Designing a minibinder against a polyprenyl synthetase family protein

A phenylalanine stood out as the only aromatic residue at this site on a polyprenyl synthetase family protein from Micrococcales. It lay on a largely helical surface of leucines, alanines and glycines, interspersed with polar and charged side chains.

Target sequence: GPQAASDIEAAGLPLGEAFQLRDDVLGVFGDPAVTGKPAGDDLREGKRTVVVARTLALLPDAQGPEATVLVSALGNPHLTETEVARVREVIVASGALDAVEQLITDLAVRGHALLDLADLAEPGRGLLTDLAHAAVDRAA

Starting binder, 75 residues: MSFFARVFRRFFKRLKRLVREMEEDEDASEDLKETVEAIFAFFRHMFKRYRRYYGSDDLDDDEEELEDLADEFAD

Here is the predicted structure of the unmutated complex.
């Protein structure tokens, strides 16, 4: 009914953000065998995702070599796998990946809590709670 | 294929099975029917969100499948 739909739409906000952030992570770190895309495809497209933005914010020197590695990679359609690996190292060393992963977890926990408050019937409840847990699966 | 599309396709199989079982047995409680309607609303919200931020055409087929099943369920 209207109440159940409204309760689930409220959970959609944090879960939607979690799925979008997971996409951002996988666009840089995703395995082609799983994503169906070349490794680091978002970098070649020049996407300034949350992962990229946080990396630049956490790096101690915006003019330093790490920031230069990331900025010069963005939008380069000819990035090699070695160059993608270097960008990944910069992002990890900055702490940005860990920060985004924690945000995904926090959002998924919020979404799951909102689903728990909804008056949902099985087996539909199990479907939605399993879906909320999928957001934290780094390999999926 | 986006992470959301992969998750949707996996969980859509479960949703489709549930709808088909509800049609076959006709024993589904009103609470379960309301829960299924809410699941459709949730996925619609997610598709709307993804189009707003990513404008992805690779979700068109998935969204069509969702709406086809929703039409079947409404019958």
């Amino acid at each position: 009914g209207p109440q159940a739909a409204s309760d689930i739409e409220a959970a959609g906000l944090p879960l939607g953000e979690a799925f979008q952030l997971r996409d951002d992570v996988l666009g840089v770190f995703g395995d082609p065998a799983v994503t169906g895309k070349p490794a680091g495809d978002d970098l070649r497209e020049g996407k300034r995702t949350v992962v990229v933005a946080r990396t630049l914010a956490l790096l101690p020197d915006a003019q330093g070599p790490e920031a230069t590695v990331l900025v010069s990679a963005l939008g380069n359609p000819h990035l090699t796998e070695t160059e993608v690996a270097r960008v990944r190292e910069v992002i990890v060393a900055s702490g940005a990946l860990d920060a985004v992963e924690q945000l995904i977890t926090d959002l998924a926990v919020r979404g799951h809590a909102l689903l728990d408050l909804a008056d949902l019937a099985e087996p539909g409840r199990g479907l939605l709670t399993d879906l909320a847990h999928a957001a934290v699966d780094r390999a999926a | 294929m986006s992470f959301f599309a992969r998750v949707f396709r996996r969980f859509f199989k479960r949703l489709k099975r549930l709808v088909r079982e509800m049609e076959e047995d006709e024993d589904a409680s009103e609470d379960l029917k309301e829960t299924v309607e809410a699941i459709f609303a949730f996925f619609r919200h997610m598709f709307k969100r993804y189009r707003r931020y990513y404008g992805s055409d690779d979700l068109d087929d998935d969204e069509e499948e969702l709406e086809d099943l929703a039409d079947e369920f409404a019958d």

All structures and outcomes here were predicted rather than measured, so real binding may differ.

At the start, the binder's first helix placed F3 and V7 against that phenylalanine, target F19, while binder R14 formed a salt bridge with target D130. The second helix ran from the target's loop around A121 to its polar residues Q20, D23 and D24. Each variant was built on, and compared with, the best design up to that point, called the working design.

1. A to L at position 38 was favored by the calculation. In the binder's second helix, alanine had rested against target A4 and I8, and leucine kept those contacts while also reaching A5. The larger nonpolar side chain probably covered this patch more completely. The substitution entered the working design.

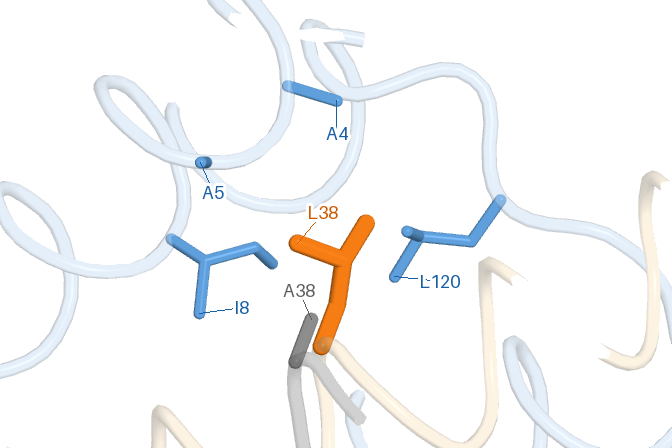
A to L at position 38 beside target A4, A5, I8 and L120, with the old side chain gray, the new one orange and target residues blue. These views use one predicted model apiece and draw its polar contacts as dashes; the text goes by what most predictions agree on, which may be fewer bonds.

2. F to R at position 11, with Y to E at position 50, left computed binding about level. Arginine lay against target L127, D130 and L131, as phenylalanine had, and added a hydrogen bond to the D130 backbone. Glutamate lost the tyrosine's hydrogen bonds to the backbone of target F19 and Q20. A gain may have offset a loss, or both may have mattered little. Neither substitution was kept.

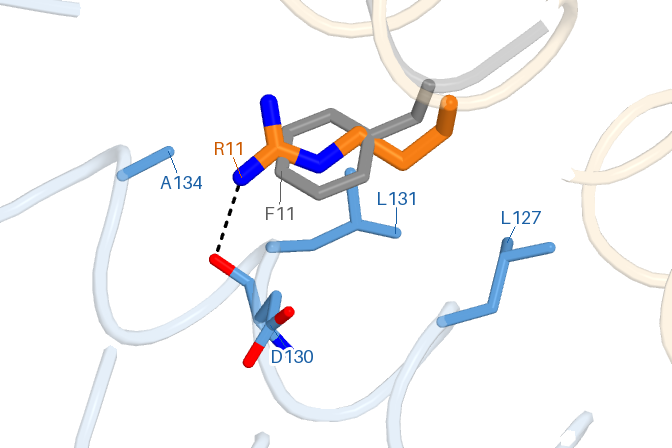
F to R at position 11, with target L127, D130, L131 and A134.

3. F to L at both positions 3 and 4 lowered computed binding. At the start of the first helix, both leucines still met target F19, but position 3 lost target L26 and A135 and its backbone hydrogen bond to D23. Leucine may have been too small to replace a broad aromatic ring, although the substitutions were not tested separately.

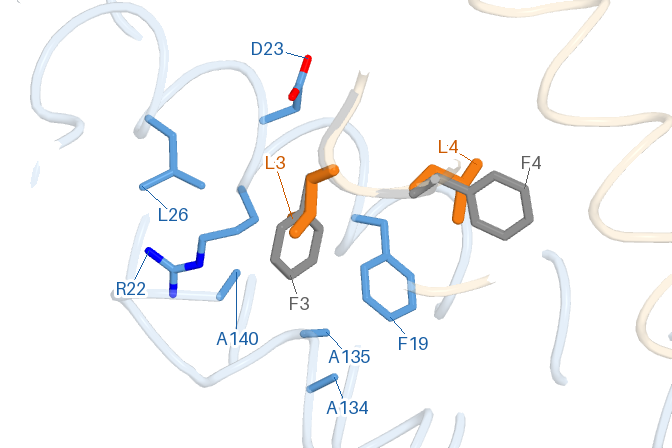
F to L at positions 3 and 4, with target F19, R22, D23, L26 and A135.

4. M to L at position 1, with L to I at position 32, was strongly disfavored by the calculation. Position 1 only grazed target T35 in either form. Binder L32 had nestled against target A121 and P123, whereas isoleucine merely brushed A121 and E122. Branching closer to the backbone may have spoiled that fit, but a contribution from position 1 could not be excluded.

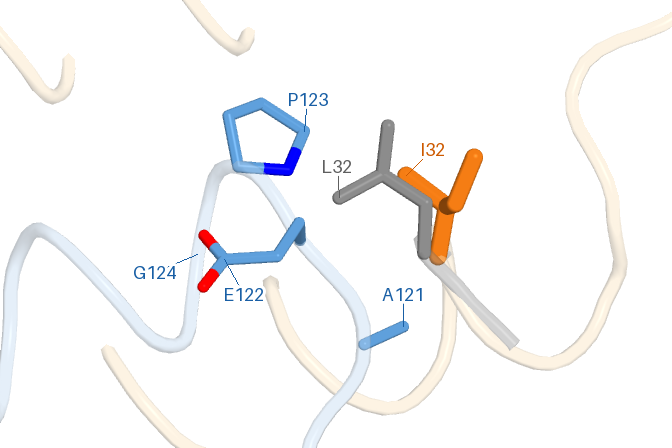
L to I at position 32, with target A121, E122, P123 and G124.

5. With M to T at position 46 and R to Q at position 49, the modelled interface deteriorated. Methionine had stretched from the second helix across target G12, G16 and F19, while the short threonine scarcely reached the glycines. Position 49 lost contact with target G16 but still hydrogen-bonded to Q20, now through its backbone. Poorer coverage of this flat surface was a plausible cause.

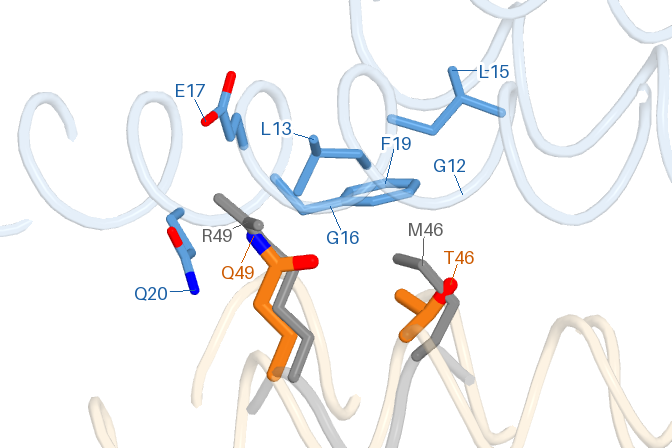
M to T at position 46 and R to Q at position 49, with target G12, G16, F19 and Q20.

6. M to L at position 46 was disfavored by the calculation. Leucine retained target G12 and F19 but lost G16. Being nonpolar was apparently not enough here, and the flexible, unbranched methionine probably lay more closely along the target's glycines.

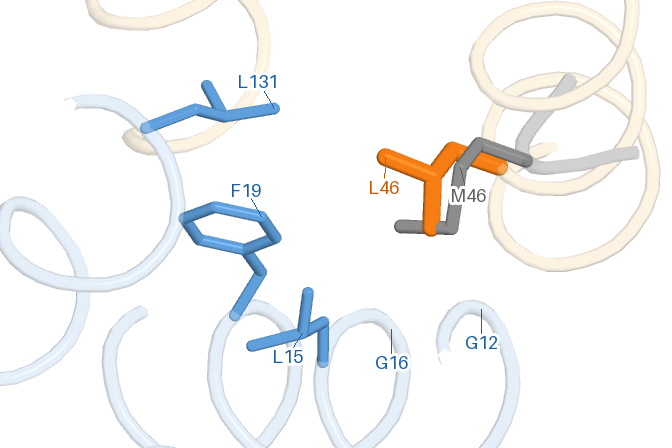
M to L at position 46, with target G12, L15, G16 and F19.

7. R to Y at position 49 made little difference to computed binding. Tyrosine kept the contact with target G16 and added L13, but gave up arginine's hydrogen bond to Q20. Extra nonpolar contact may have balanced the missing bond. The working design stayed as it was.

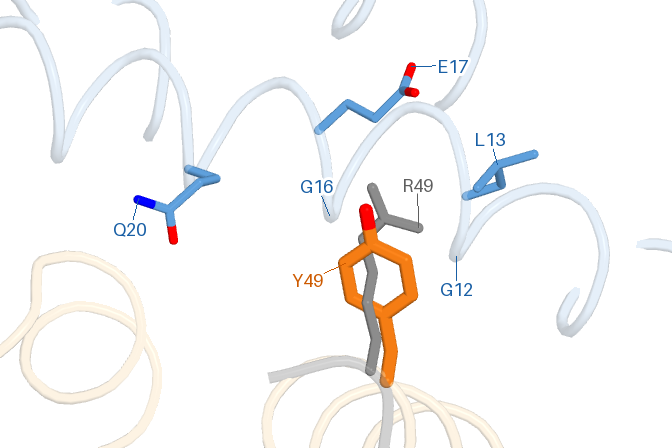
R to Y at position 49, with target L13, G16, E17 and Q20.

8. R to E at position 49 left computed binding essentially unchanged and was not adopted. Glutamate only skimmed target L13, losing the G16 contact and the Q20 hydrogen bond. Since even a charge reversal was tolerated, the arginine seemed to contribute little.

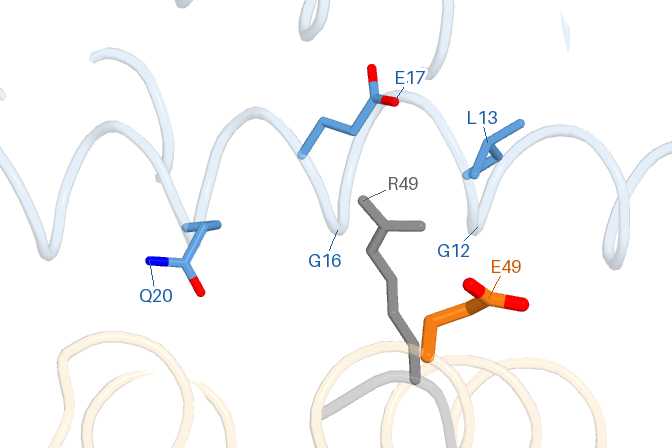
R to E at position 49, with target L13, G16, E17 and Q20.

9. F to Q at position 3, with R to N at position 14, sent computed binding down. Glutamine stayed against target F19 and R22 and hydrogen-bonded to the A134 backbone, but lost L26, A135 and A140. Farther along the first helix, asparagine still touched target L127 but could not form the salt bridge with D130. Either loss could have accounted for the decline.

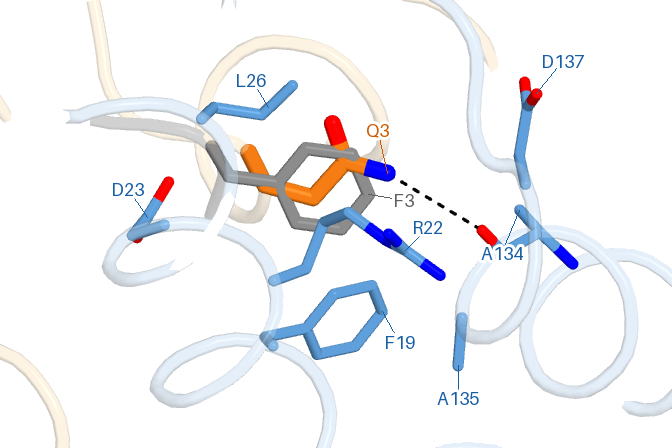
F to Q at position 3, with target F19, R22, D23, L26 and A134.

10. F to S at position 11, with R to Y at position 49, improved the modelled interface. Serine largely withdrew from target L127, D130 and L131, while binder F8 gained contact with target F19 and the backbone of binder F4 hydrogen-bonded to target D23. Tyrosine lay over target G16 and formed hydrogen bonds with Q20 and the E17 backbone. Since this tyrosine alone had been neutral in variant 7, removing the bulky ring at position 11 may have let the helices settle differently. Serine was never tried alone, and both substitutions joined the working design.

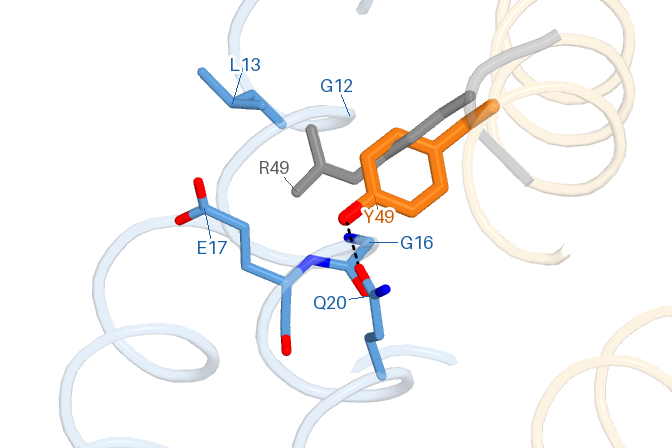
R to Y at position 49, with target G12, G16, E17 and Q20.

11. F to Y at position 3, with L to V at position 69, was disfavored by the calculation. Tyrosine preserved the ring's contacts and added a hydrogen bond to the backbone of target A134, although binder F8 lost target F19 and L131. Position 69, in the third helix, had no stable contact with the target before or after. The local contacts did not explain the result, which might have reflected the cost of burying a hydroxyl or looser packing within the binder.

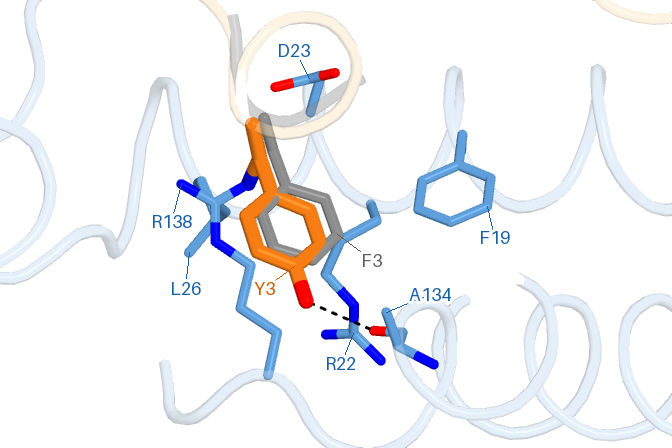
F to Y at position 3, with target F19, R22, D23, L26 and A134.

12. H to A at position 45 reduced computed binding. Histidine had covered target G12 from the second helix, whereas alanine made only a faint contact with target E9. Glycine has no side chain to extend toward a partner, so the binder probably had to supply the reach.

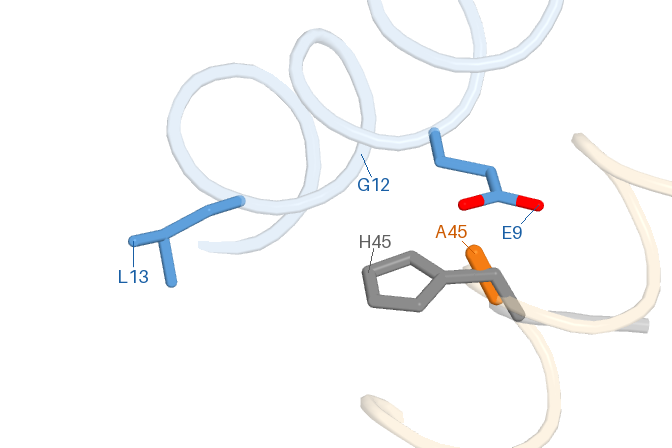
H to A at position 45, with target E9, G12 and L13.

13. With F to H at position 4 and H to Y at position 45, computed binding fell sharply. The smaller, more polar histidine at position 4 hardly met target F19, and the backbone hydrogen bond to D23 disappeared. Tyrosine at position 45 kept target G12 and added E9, while binder Y49 lost its hydrogen bond to target Q20. The loosened contact at position 4 offered one explanation, but neither substitution was isolated.

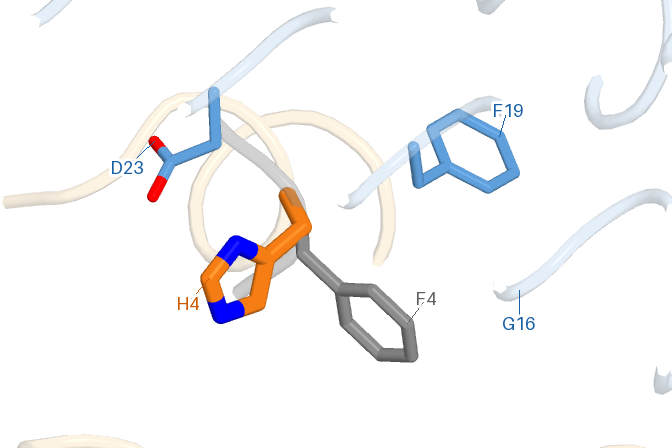
F to H at position 4, with target G16, F19 and D23.

14. L to E at position 15 was heavily disfavored by the calculation. This first-helix leucine had only lightly touched target L127, yet the variant could not be placed reliably on the target, leaving its contacts unknown. A charge close to a nonpolar surface may have been costly to bury, or may have disturbed the binder's own core.

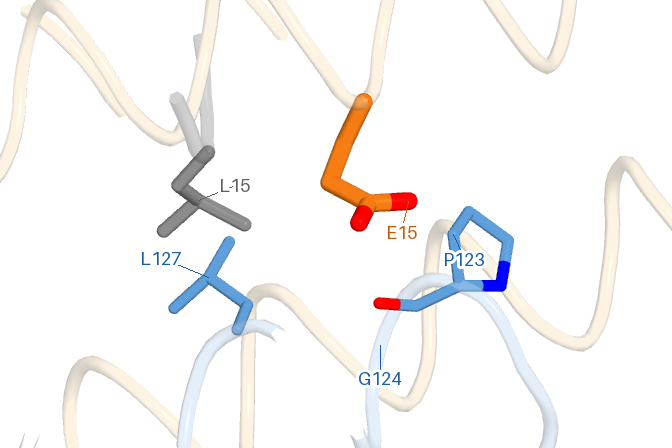
L to E at position 15, laid onto the earlier design's pose, with target P123, G124 and L127.

15. Y to I at position 54 made the modelled interface deteriorate markedly. From the end of the second helix, tyrosine had hydrogen-bonded to target D23 and the F19 backbone, while isoleucine retained only a contact with Q20. Binder F4 also lost its backbone bond to target D23, and binder F8 lost target F19 and L131. The long ring and its hydroxyl probably helped secure this whole end of the interface.

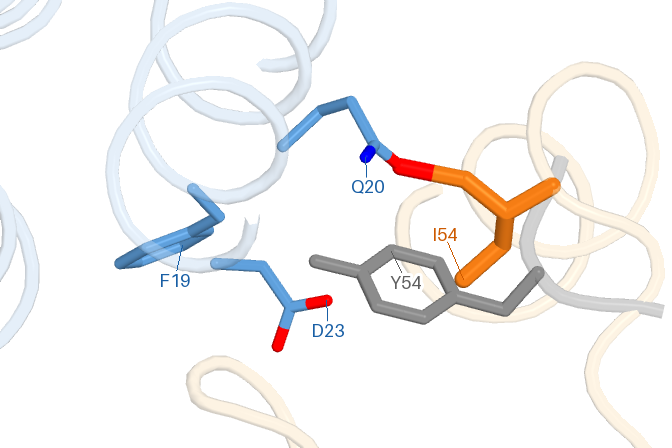
Y to I at position 54, with target F19, Q20 and D23.

16. I to A at position 39 held computed binding roughly steady. Alanine kept target L128 and lost G124, while binder S11, L15 and L38 gained contacts with target L131, L127 and I8, respectively. These neighbors may have compensated for the smaller side chain. The working design retained isoleucine.

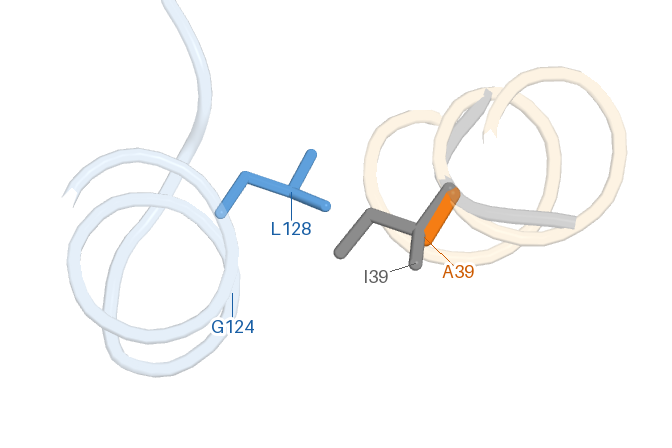
I to A at position 39, with target G124 and L128.

17. F to M at position 43 brought a large drop in computed binding. The ring had leaned from the second helix onto target L127, which methionine scarcely reached. Binder F3, F4 and F8 also lost interactions, despite gains at binder L38 and F42. This suggested that the rigid ring had helped position the first helix as well as touching the target.

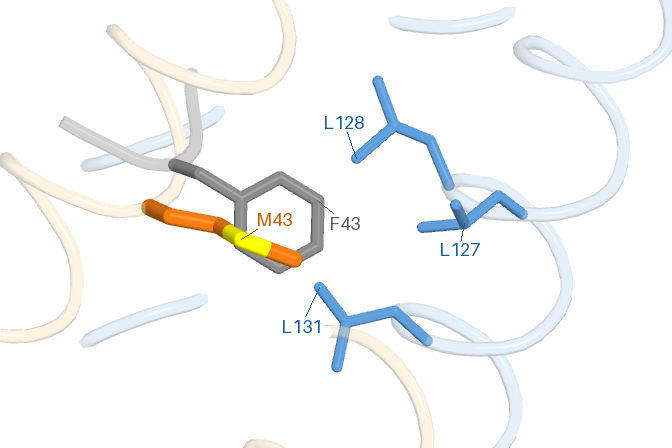
F to M at position 43, with target L127, L128 and L131.

18. R to H at position 14, with Y to Q at position 49, was disfavored by the calculation. Histidine stayed against target L127 but lost the salt bridge to D130. Glutamine remained over target G16 without the hydrogen bonds to E17 and Q20. The missing polar interactions were a likely cause, though their shares could not be separated.

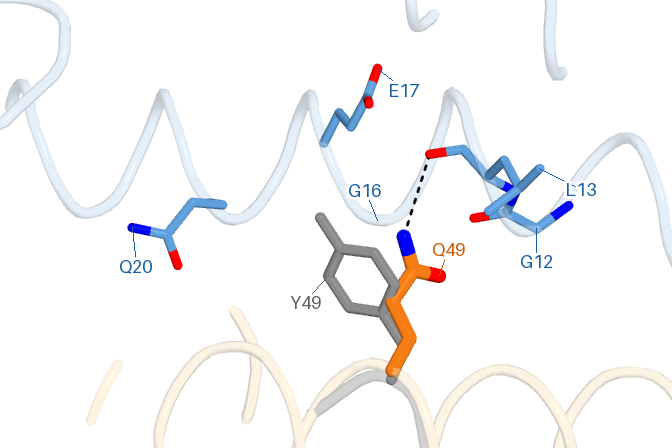
Y to Q at position 49, with target G16, E17 and Q20.

19. Y to N at position 53 had no clear effect on computed binding and was not carried forward. Both side chains made only glancing contact with target Q20, consistent with a tolerant position at the rim of the interface.

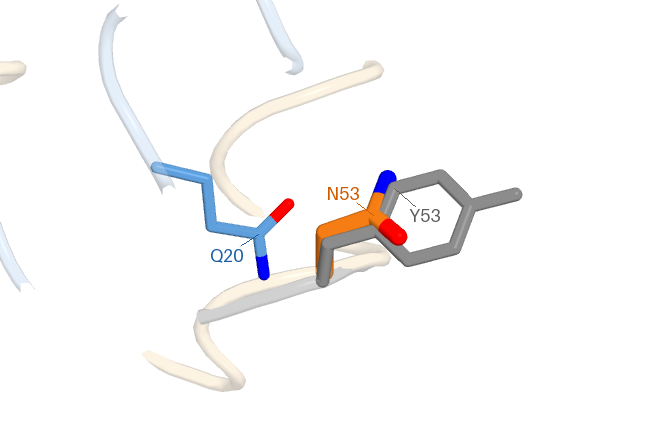
Y to N at position 53, with target Q20.

The best design overall was variant 10, which the calculation strongly favored over the start and which had a confidently predicted interface. It carried A to L at position 38, F to S at position 11 and R to Y at position 49.

Final sequence: MSFFARVFRRSFKRLKRLVREMEEDEDASEDLKETVELIFAFFRHMFKYYRRYYGSDDLDDDEEELEDLADEFAD

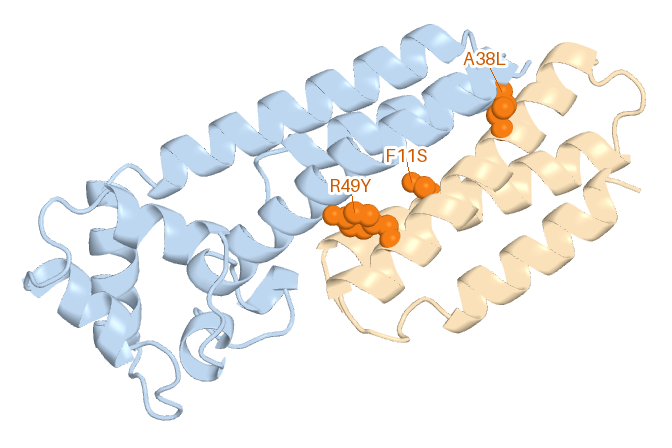
The final complex, with the target pale blue, the binder pale orange and side chains that differ from the start as orange spheres.

The predictions favored a binder that surrounded target F19 with nonpolar side chains, supplied by F3, F4, V7 and F8 of the first helix. Along the second helix, they favored leucine at position 38 against target A4 and A5, phenylalanine at 43 against target L127, and histidine at 45 and methionine at 46 over target G12. Binder L32 and F42 extended this nonpolar contact. The preferred polar interactions joined binder Y54 to target D23, binder R14 to target D130, and binder Y49 to target E17 and Q20, with Y49 favored only alongside the small serine at position 11.

The calculation tolerated alanine at position 39 and asparagine at 53. The clearest substitutions to avoid for predicted binding were glutamate at 15, methionine at 43 and isoleucine at 54, followed by alanine at 45 and leucine at 46. Replacing binder F3, F4, R14 or L32 was also disfavored, though that evidence came only from paired substitutions.